# Antibody variants against YaaA

The target was the S4 domain-containing protein YaaA: MKEVKISTEYIKLDQFLKWVGVCDTGVDAKHFILDGNVKVNGELELRRGRKLYPEDKVEAGGTQFLVK

The starting antibody Fv, with its heavy chain (HC) and light chain (LC) each numbered sequentially, was: VH: QVQLQQWGAGLLKPSETLSLTCAVYGGSISDDFWSWIRQPPGKGLEWIGEINFNEFEFYNPSLKSRVTMSVDTSKNQFSLKVSSVTAADTAVYFCARRPALKGIIDVWGKGTTVTVSS VL: QSVLTQPPSASGTPGQRVSISCSGSSSNFGLGSVWWYQQLPGTAPKLLIFSNNKRPSGVPDRFSGSKSGTSASLAISGLRSEDEADYYCAAYDFSLGGRVFGTGTKVTVL

Folding the sequences together gives this model.
């Protein structure tokens, strides 16, 4: 599980995917999310604007991240 | 325009520690991720890892146990150390920029040749 | 054990079209994006294509990228002698949790 520190109160899921370098654009992130490739705290997430707070767990394509 | 200059020891003996430094010009080290990629002679590119000014770090899992990266914000520089080198670590080492919020690596240093004697 | 495989070489004469394949998997650009880098002899790599098929500013439109499933391709139309270089595909690999580069293709202009 990879720890990802954020310097803000939260980060949106599409921004998170760009932050960790999975995607280059918001459109790429949107399609990745809508294709069912993301879980947040074990649940399928389809909203690109999902707010991620410290201690949230993100699974993207099989890689697990912990927001801190 | 961001530009990168890199330097470090070019000839090492087995078991020594490789140490390389990269300076950032035309931009702030605090803005982006800073990457290291290596290329053995006549072979392809291998991503080593990346770091930002808050010391968020991402590593190639195969190298993680031997690799240390750091950032010096006061000098606008970032560094790579690879411990316990062997001949397999002989390569050209590139520093590079990965812009925050993108997956591209868009600015590259010119490379530093590191040779580990057999 | 390369995650992304490319043919070792490709060649063409000036003005021809050359295509370079990249074979990936569902753990990398089958889910995410593919990038392409050009490396001229003795120089650092340069970003050529991002987001599967997009060109950064300054890259001529004779370079194009495409992706279908776990297969990607870089095409060079109107081949020029300055295109003689090594070309690498790249992707984020979700199984490894990091970036991977393809095995590289040397393009020779005859």
């Amino acid at each position: 599980m990879k720890e990802v520190k954020i310097s803000t109160e939260y980060i949106k899921l599409d921004q998170f995917l760009k932050w960790v370098g999975v995607c280059d654009t918001g459109v790429d992130a949107k399609h990745f999310i809508l294709d069912g490739n993301v879980k947040v705290n074990g649940e399928l997430e389809l909203r690109r604007g999902r707010k991620l707070y410290p201690e949230d767990k993100v699974e993207a394509g099989g890689t697990q991240f912990l927001v801190k | 325009q961001v530009q990168l200059q890199q330097w470090g020891a070019g000839l090492l003996k087995p078991s020594e520690t490789l140490s390389l430094t990269c300076a950032v010009y035309g931009g702030s080290i605090s803005d982006d991720f800073w990457s290291w990629i290596r290329q053995p002679p006549g072979k392809g590119l291998e991503w080593i890892g990346e770091i930002n000014f808050n010391e968020f770090e991402f590593y190639n899992p195969s190298l993680k146990s031997r690799v240390t990266m750091s950032v010096d914000t006061s000098k606008n520089q970032f560094s790579l150390k690879v411990s316990s080198v062997t001949a397999a670590d002989t390569a050209v080492y590139f520093c590079a920029r990965r812009p925050a919020l993108k997956g591209i690596i868009d600015v590259w240093g010119k490379g530093t040749t590191v040779t580990v004697s057999s | 054990q390369s995650v992304l495989t490319q043919p070792p070489s490709a060649s063409g004469t000036p003005g021809q079209r050359v295509s370079i394949s990249c074979s990936g998997s569902s753990s990398n650009f089958g889910l995410g994006s593919v990038w392409w880098y050009q490396q001229l002899p003795g120089t650092a790599p340069k970003l050529l294509i991002f987001s599967n098929n997009k060109r950064p500013s300054g890259v001529p439109d004779r370079f194009s990228g495409s992706k279908s499933g776990t297969s990607a391709s870089l095409a060079i139309s109107g081949l020029r002698s300055e295109d003689e270089a090594d070309y690498y595909c790249a992707a984020y690999d979700f199984s490894l949790g990091g970036r991977v580069f393809g095995t590289g293709t040397k393009v020779t202009v005859l």

All structures and effects on binding described here were predicted by computation, not measured.

## HC CDR2 and the target's first strand

The first variant, HC p.Phe58Met in CDR2, ranked far higher than the starting design. The phenylalanine had rested against target Val4 and Val20, whereas methionine lay against target Lys2. Elsewhere, LC Leu31 gained contact with target Phe32, and LC Tyr92 met target Thr63 and hydrogen-bonded to it. Replacing a rigid ring with a flexible chain may have let the LC settle closer. This variant became the running best.

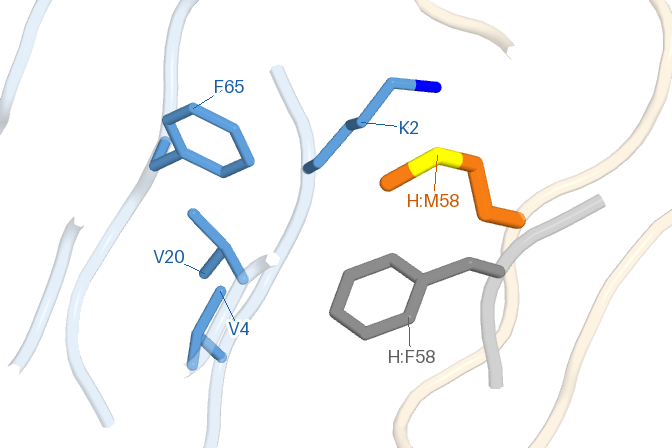
HC p.Phe58Met, with the old side chain in gray, the new one in orange, and target Lys2, Val4, Val20 and Phe65 in blue. These views use one predicted model apiece and draw its polar contacts as dashes; the text goes by what most predictions agree on, which may be fewer bonds.

## The LC loops

With LC p.Phe29Ile in CDR1, predicted affinity rose. Neither residue kept a steady contact with the target, and LC Leu31 lost its packing against target Phe32, so the contacts did not explain the gain. The mutation was carried forward.

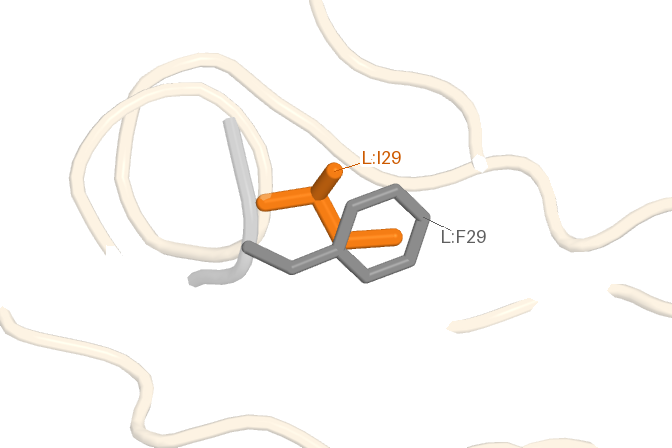
LC p.Phe29Ile, with no target residue near enough to be drawn.

LC p.Tyr92Phe in CDR3 gave a better predicted binder than the running best and was also kept. Removing the hydroxyl ended the hydrogen bond to target Thr63, but the ring still lay against target Val22 and Thr63. Burying a hydroxyl strips it of water, and this bond may not have repaid that cost.

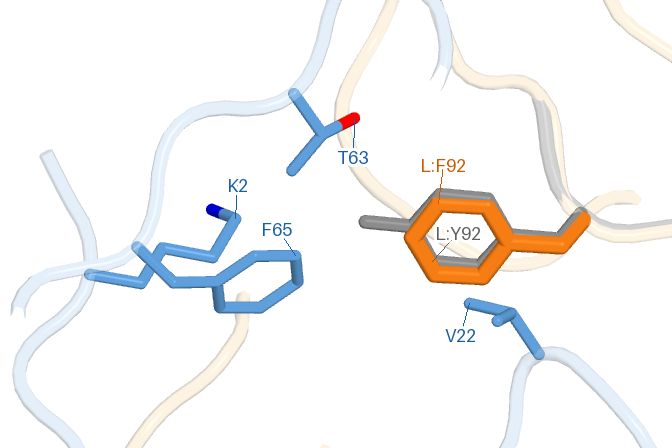
LC p.Tyr92Phe beside target Lys2, Val22, Thr63 and Phe65.

LC p.Ser51Thr in CDR2 was expected to reduce affinity. Serine had hydrogen-bonded to target Asp24 through its backbone and to target Asp28 through its hydroxyl. Threonine kept the backbone bond, but its hydroxyl engaged Asp24, leaving only packing against Asp28. The added methyl group probably suited that carboxylate less well than a hydrogen bond had. Serine stayed.

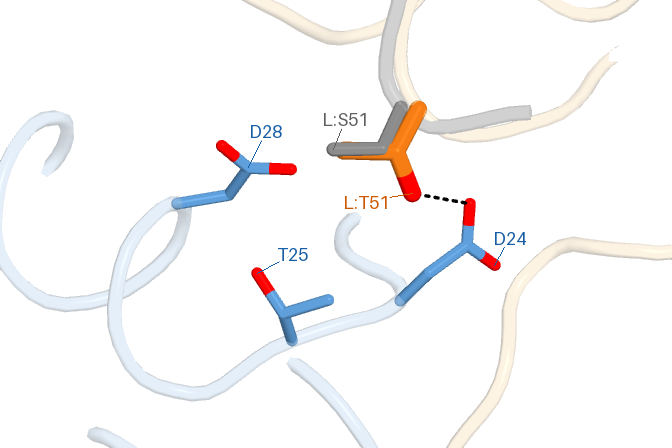
LC p.Ser51Thr with target Asp24, Thr25 and Asp28.

Predicted affinity fell sharply with LC p.Phe94Leu in CDR3, which was dropped. The ring had spanned target Val22, Phe32, Ala60 and Gly61, and leucine reached all but Gly61. Packing was also lost between HC Arg98 and target Gly21, and between LC Phe92 and target Thr63. New hydrogen bonds, from the leucine backbone to target Gly62 and from LC Ser33 to target Asp28, did not compensate. This largely nonpolar patch seemed to prefer a broad aromatic face.

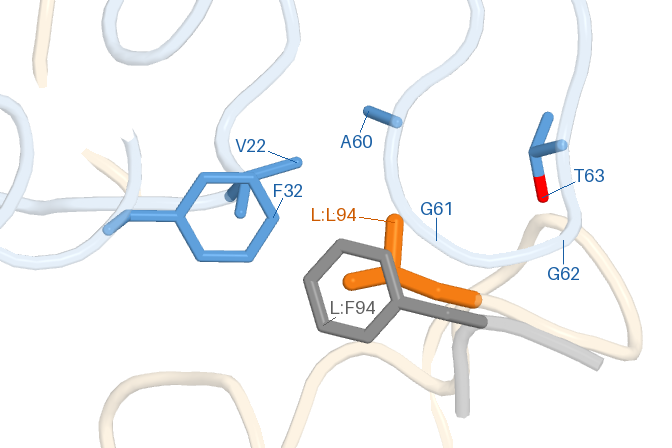
LC p.Phe94Leu among target Val22, Phe32, Ala60, Gly61, Gly62 and Thr63.

In the same loop, LC p.Gly97Ile ranked lower than the running best and was not kept. Glycine's backbone hydrogen bond to target Lys2 gave way to side-chain contact with target Thr63. HC Met58 also parted from Lys2, while Thr63 lost its packing with LC Phe92 and its backbone pairing with LC Phe94. The bulky, branched side chain may have displaced its neighbors.

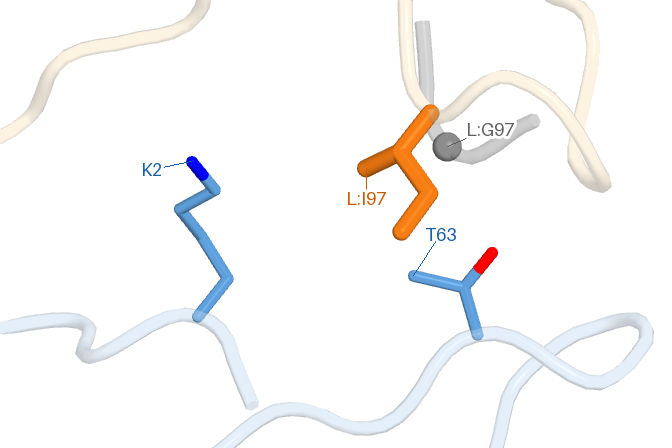
LC p.Gly97Ile near target Lys2 and Thr63.

## The strand edge and the end of the target helix

HC p.Asn54Trp in CDR2 left predicted affinity about the same. Asparagine had touched target Lys5, and tryptophan touched target Ser7 instead. The large ring apparently traded one peripheral contact for another, and the running best was unchanged.

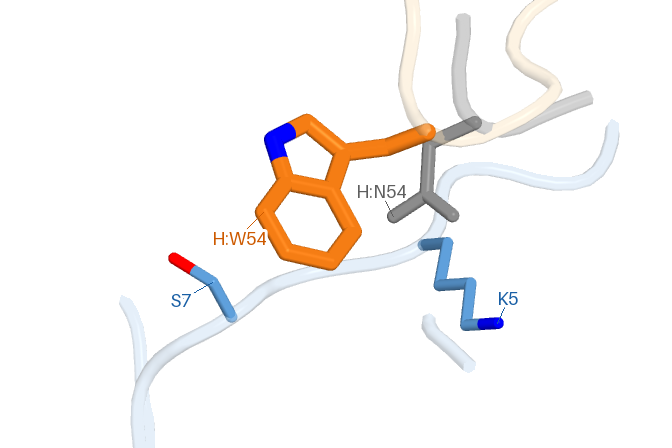
HC p.Asn54Trp with target Lys5 and Ser7.

The variant carrying LC p.Arg99Leu in CDR3 was a far poorer predicted binder. Arginine had donated a hydrogen bond to the backbone of target Gly21, just beyond the helix, which a leucine side chain cannot do. The variant could not be placed reliably on the target, suggesting that this bond helped to anchor the complex. Arginine was retained.

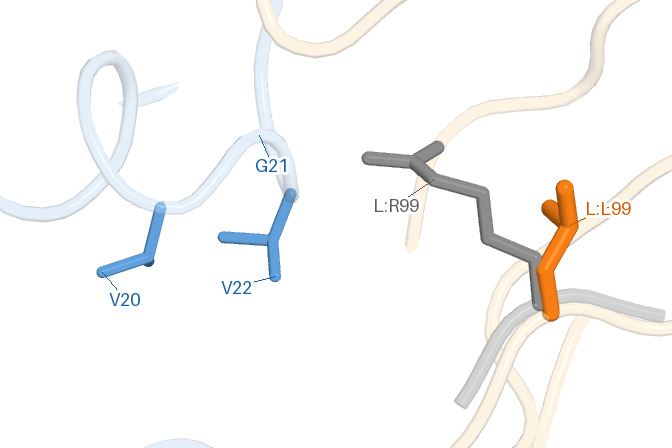
LC p.Arg99Leu laid onto the earlier design's pose, beside target Val20, Gly21 and Val22.

HC p.Ala100Tyr in CDR3 ranked about level with the running best and was not adopted. Both side chains leaned on target Trp19. HC Phe56 gained contact with Trp19, LC Trp35 met target Val22, and HC Gly103 paired with the backbone of target Cys23. However, LC Ser51 lost its backbone bond to target Asp24, and LC Phe92 left target Thr63. The gains and losses plausibly cancelled.

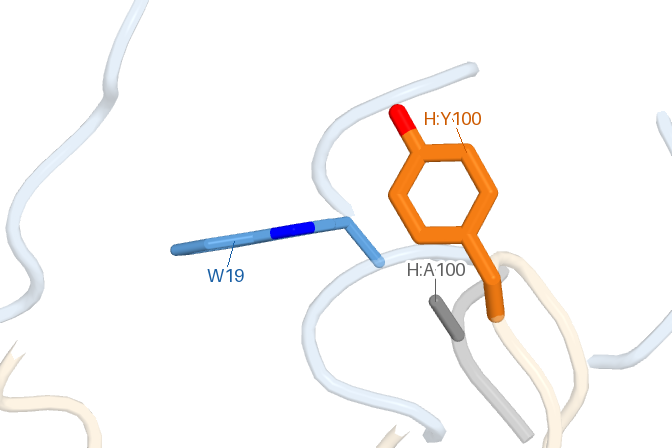
HC p.Ala100Tyr next to target Trp19.

For HC p.Lys102Tyr, further along that loop, predicted affinity was much lower. Lysine had shared a main-chain hydrogen bond with target Lys18, whereas tyrosine only grazed target Lys18 and Asp24. HC Leu101 came away from target Lys18 and Trp19, and HC Gly103 lost its bond to Asp24. New contacts from HC Arg98 to Lys18, and from HC Ile104 and LC Ser51 to Asp24, did not make up for this. Because lysine had bonded through its backbone, a disturbed loop shape seemed a likelier cause than the missing charge. The mutation was discarded.

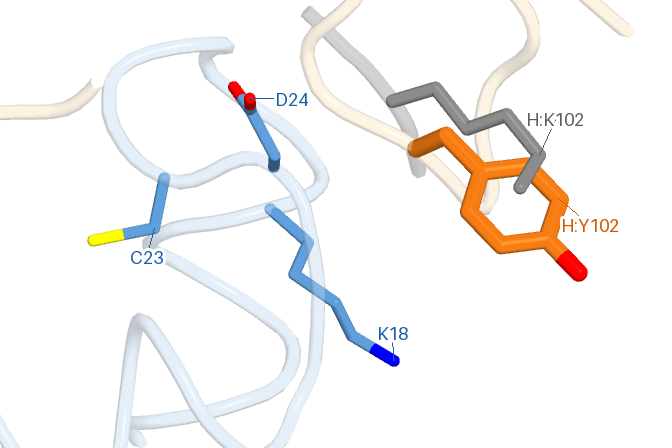
HC p.Lys102Tyr with target Lys18, Cys23 and Asp24.

## Around the rim and the center

LC p.Leu31Val in CDR1 made little difference to predicted affinity. Leucine had only brushed target Phe32, Asn37 and Gly61, while the shorter valine settled against Phe32. That contact appeared to be worth little, and leucine remained.

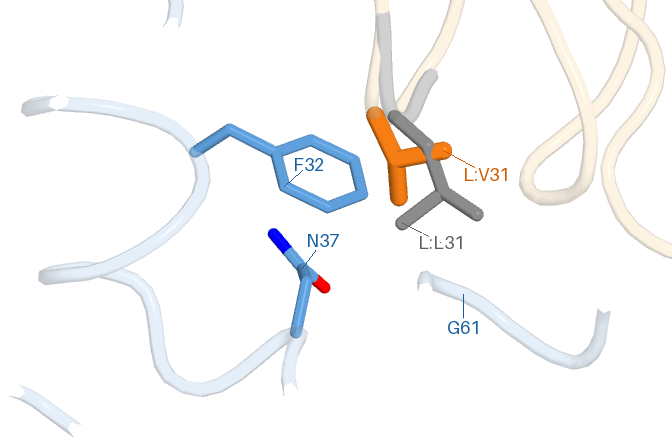
LC p.Leu31Val near target Phe32, Asn37 and Gly61.

LC p.Gly97Ser in CDR3 ranked alongside the running best without replacing it. Serine gave up the backbone bond to target Lys2 but touched and hydrogen-bonded to target Thr63, while HC Lys64 came near the like charge of Lys2. Isoleucine had lost the same backbone bond, so its lower rank more likely reflected its bulk or its lack of a substitute hydrogen bond.

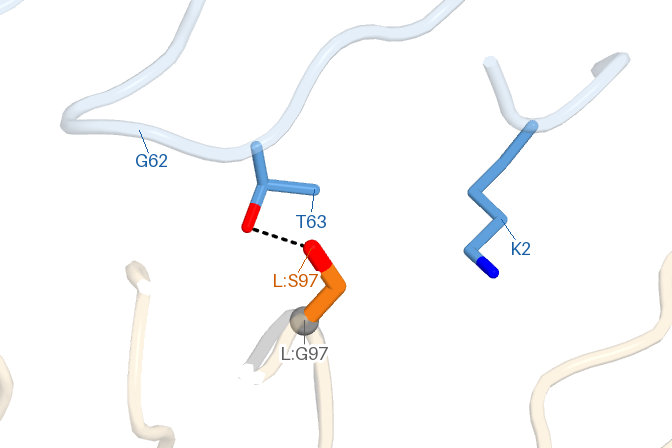
LC p.Gly97Ser beside target Lys2, Gly62 and Thr63.

Predicted affinity held roughly steady with HC p.Asn54Asp in CDR2. Aspartate preserved the packing against target Lys5 and added a salt bridge to it. Ion pairs open to water often yield little net energy, which may have applied here. As with tryptophan, the position seemed tolerant, and asparagine stayed.

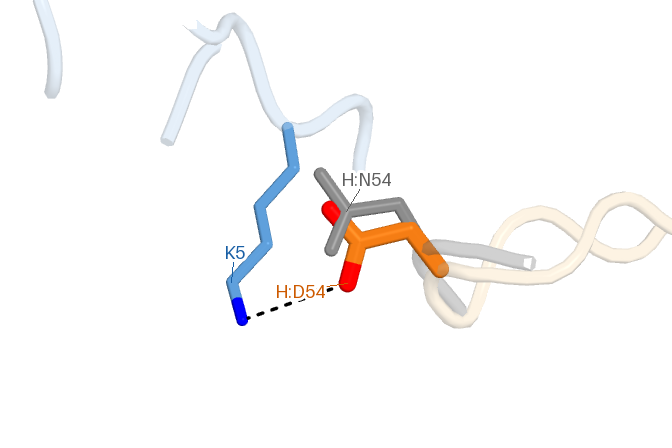
HC p.Asn54Asp next to target Lys5.

HC p.Arg98Leu in CDR3 was expected to reduce affinity greatly and was not retained. Arginine had hydrogen-bonded to the backbone of target Trp19 and lain against target Gly21. With leucine, no dependable model of the complex emerged. Carbonyls at the end of a helix are good partners for a guanidinium group, and a short nonpolar chain presumably left that site unsatisfied.

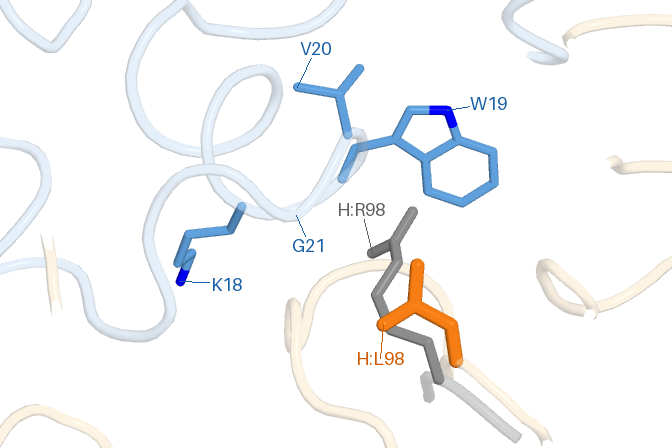
HC p.Arg98Leu with target Lys18, Trp19, Val20 and Gly21.

LC p.Leu31Thr in CDR1 produced a comparable predicted binder, so the running best stood. Threonine rested against target Phe32 and Asn37, which leucine had merely skimmed. Together with valine, it suggested that closer contact here mattered little, whether polar or nonpolar.

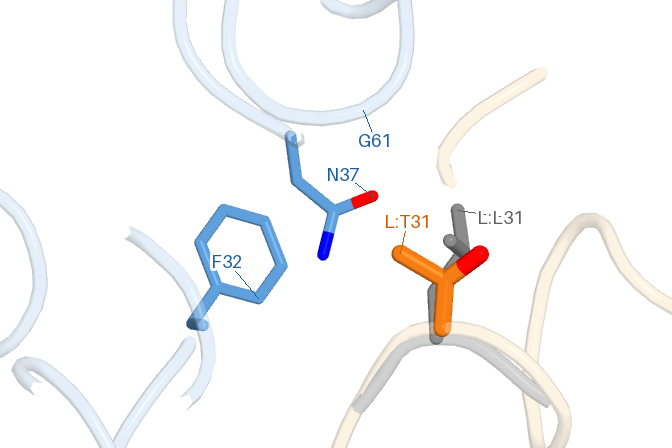
LC p.Leu31Thr near target Phe32, Asn37 and Gly61.

## The whole interface

The best design overall combined HC p.Phe58Met, LC p.Phe29Ile and LC p.Tyr92Phe, and ranked far higher than the start: VH: QVQLQQWGAGLLKPSETLSLTCAVYGGSISDDFWSWIRQPPGKGLEWIGEINFNEFEMYNPSLKSRVTMSVDTSKNQFSLKVSSVTAADTAVYFCARRPALKGIIDVWGKGTTVTVSS VL: QSVLTQPPSASGTPGQRVSISCSGSSSNIGLGSVWWYQQLPGTAPKLLIFSNNKRPSGVPDRFSGSKSGTSASLAISGLRSEDEADYYCAAFDFSLGGRVFGTGTKVTVL

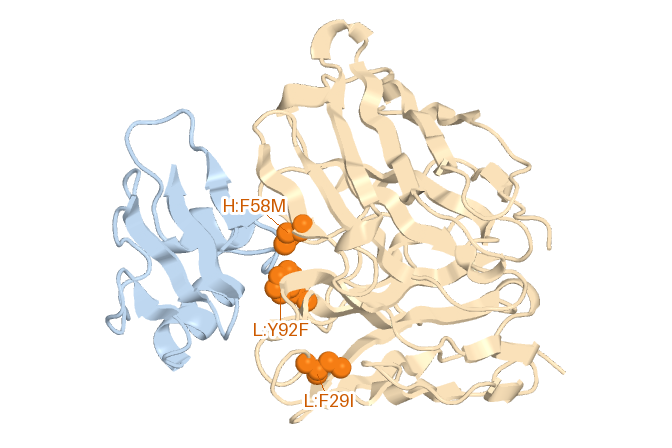
The final complex, with the target in pale blue, the binder in pale orange and the side chains that differ from the start as orange spheres.

The predictions favored a binder that gripped the target backbone at the end of its helix, with arginines at HC 98 and LC 99 bonded to target Trp19 and Gly21, and the main chain of HC Lys102 paired with target Lys18. They favored phenylalanines at LC 92 and LC 94 around target Val22, and a small hydroxyl side chain, serine, at LC 51 beside target Asp24 and Asp28. Methionine at HC 58 and isoleucine at LC 29 were each preferred to phenylalanine.

HC 54, HC 100 and LC 31 tolerated the mutations tried, but added contacts there brought no predicted gain. The changes to avoid, by these predictions, were leucine in place of either arginine or of LC Phe94, tyrosine at HC 102, and branched side chains at LC 51 or LC 97.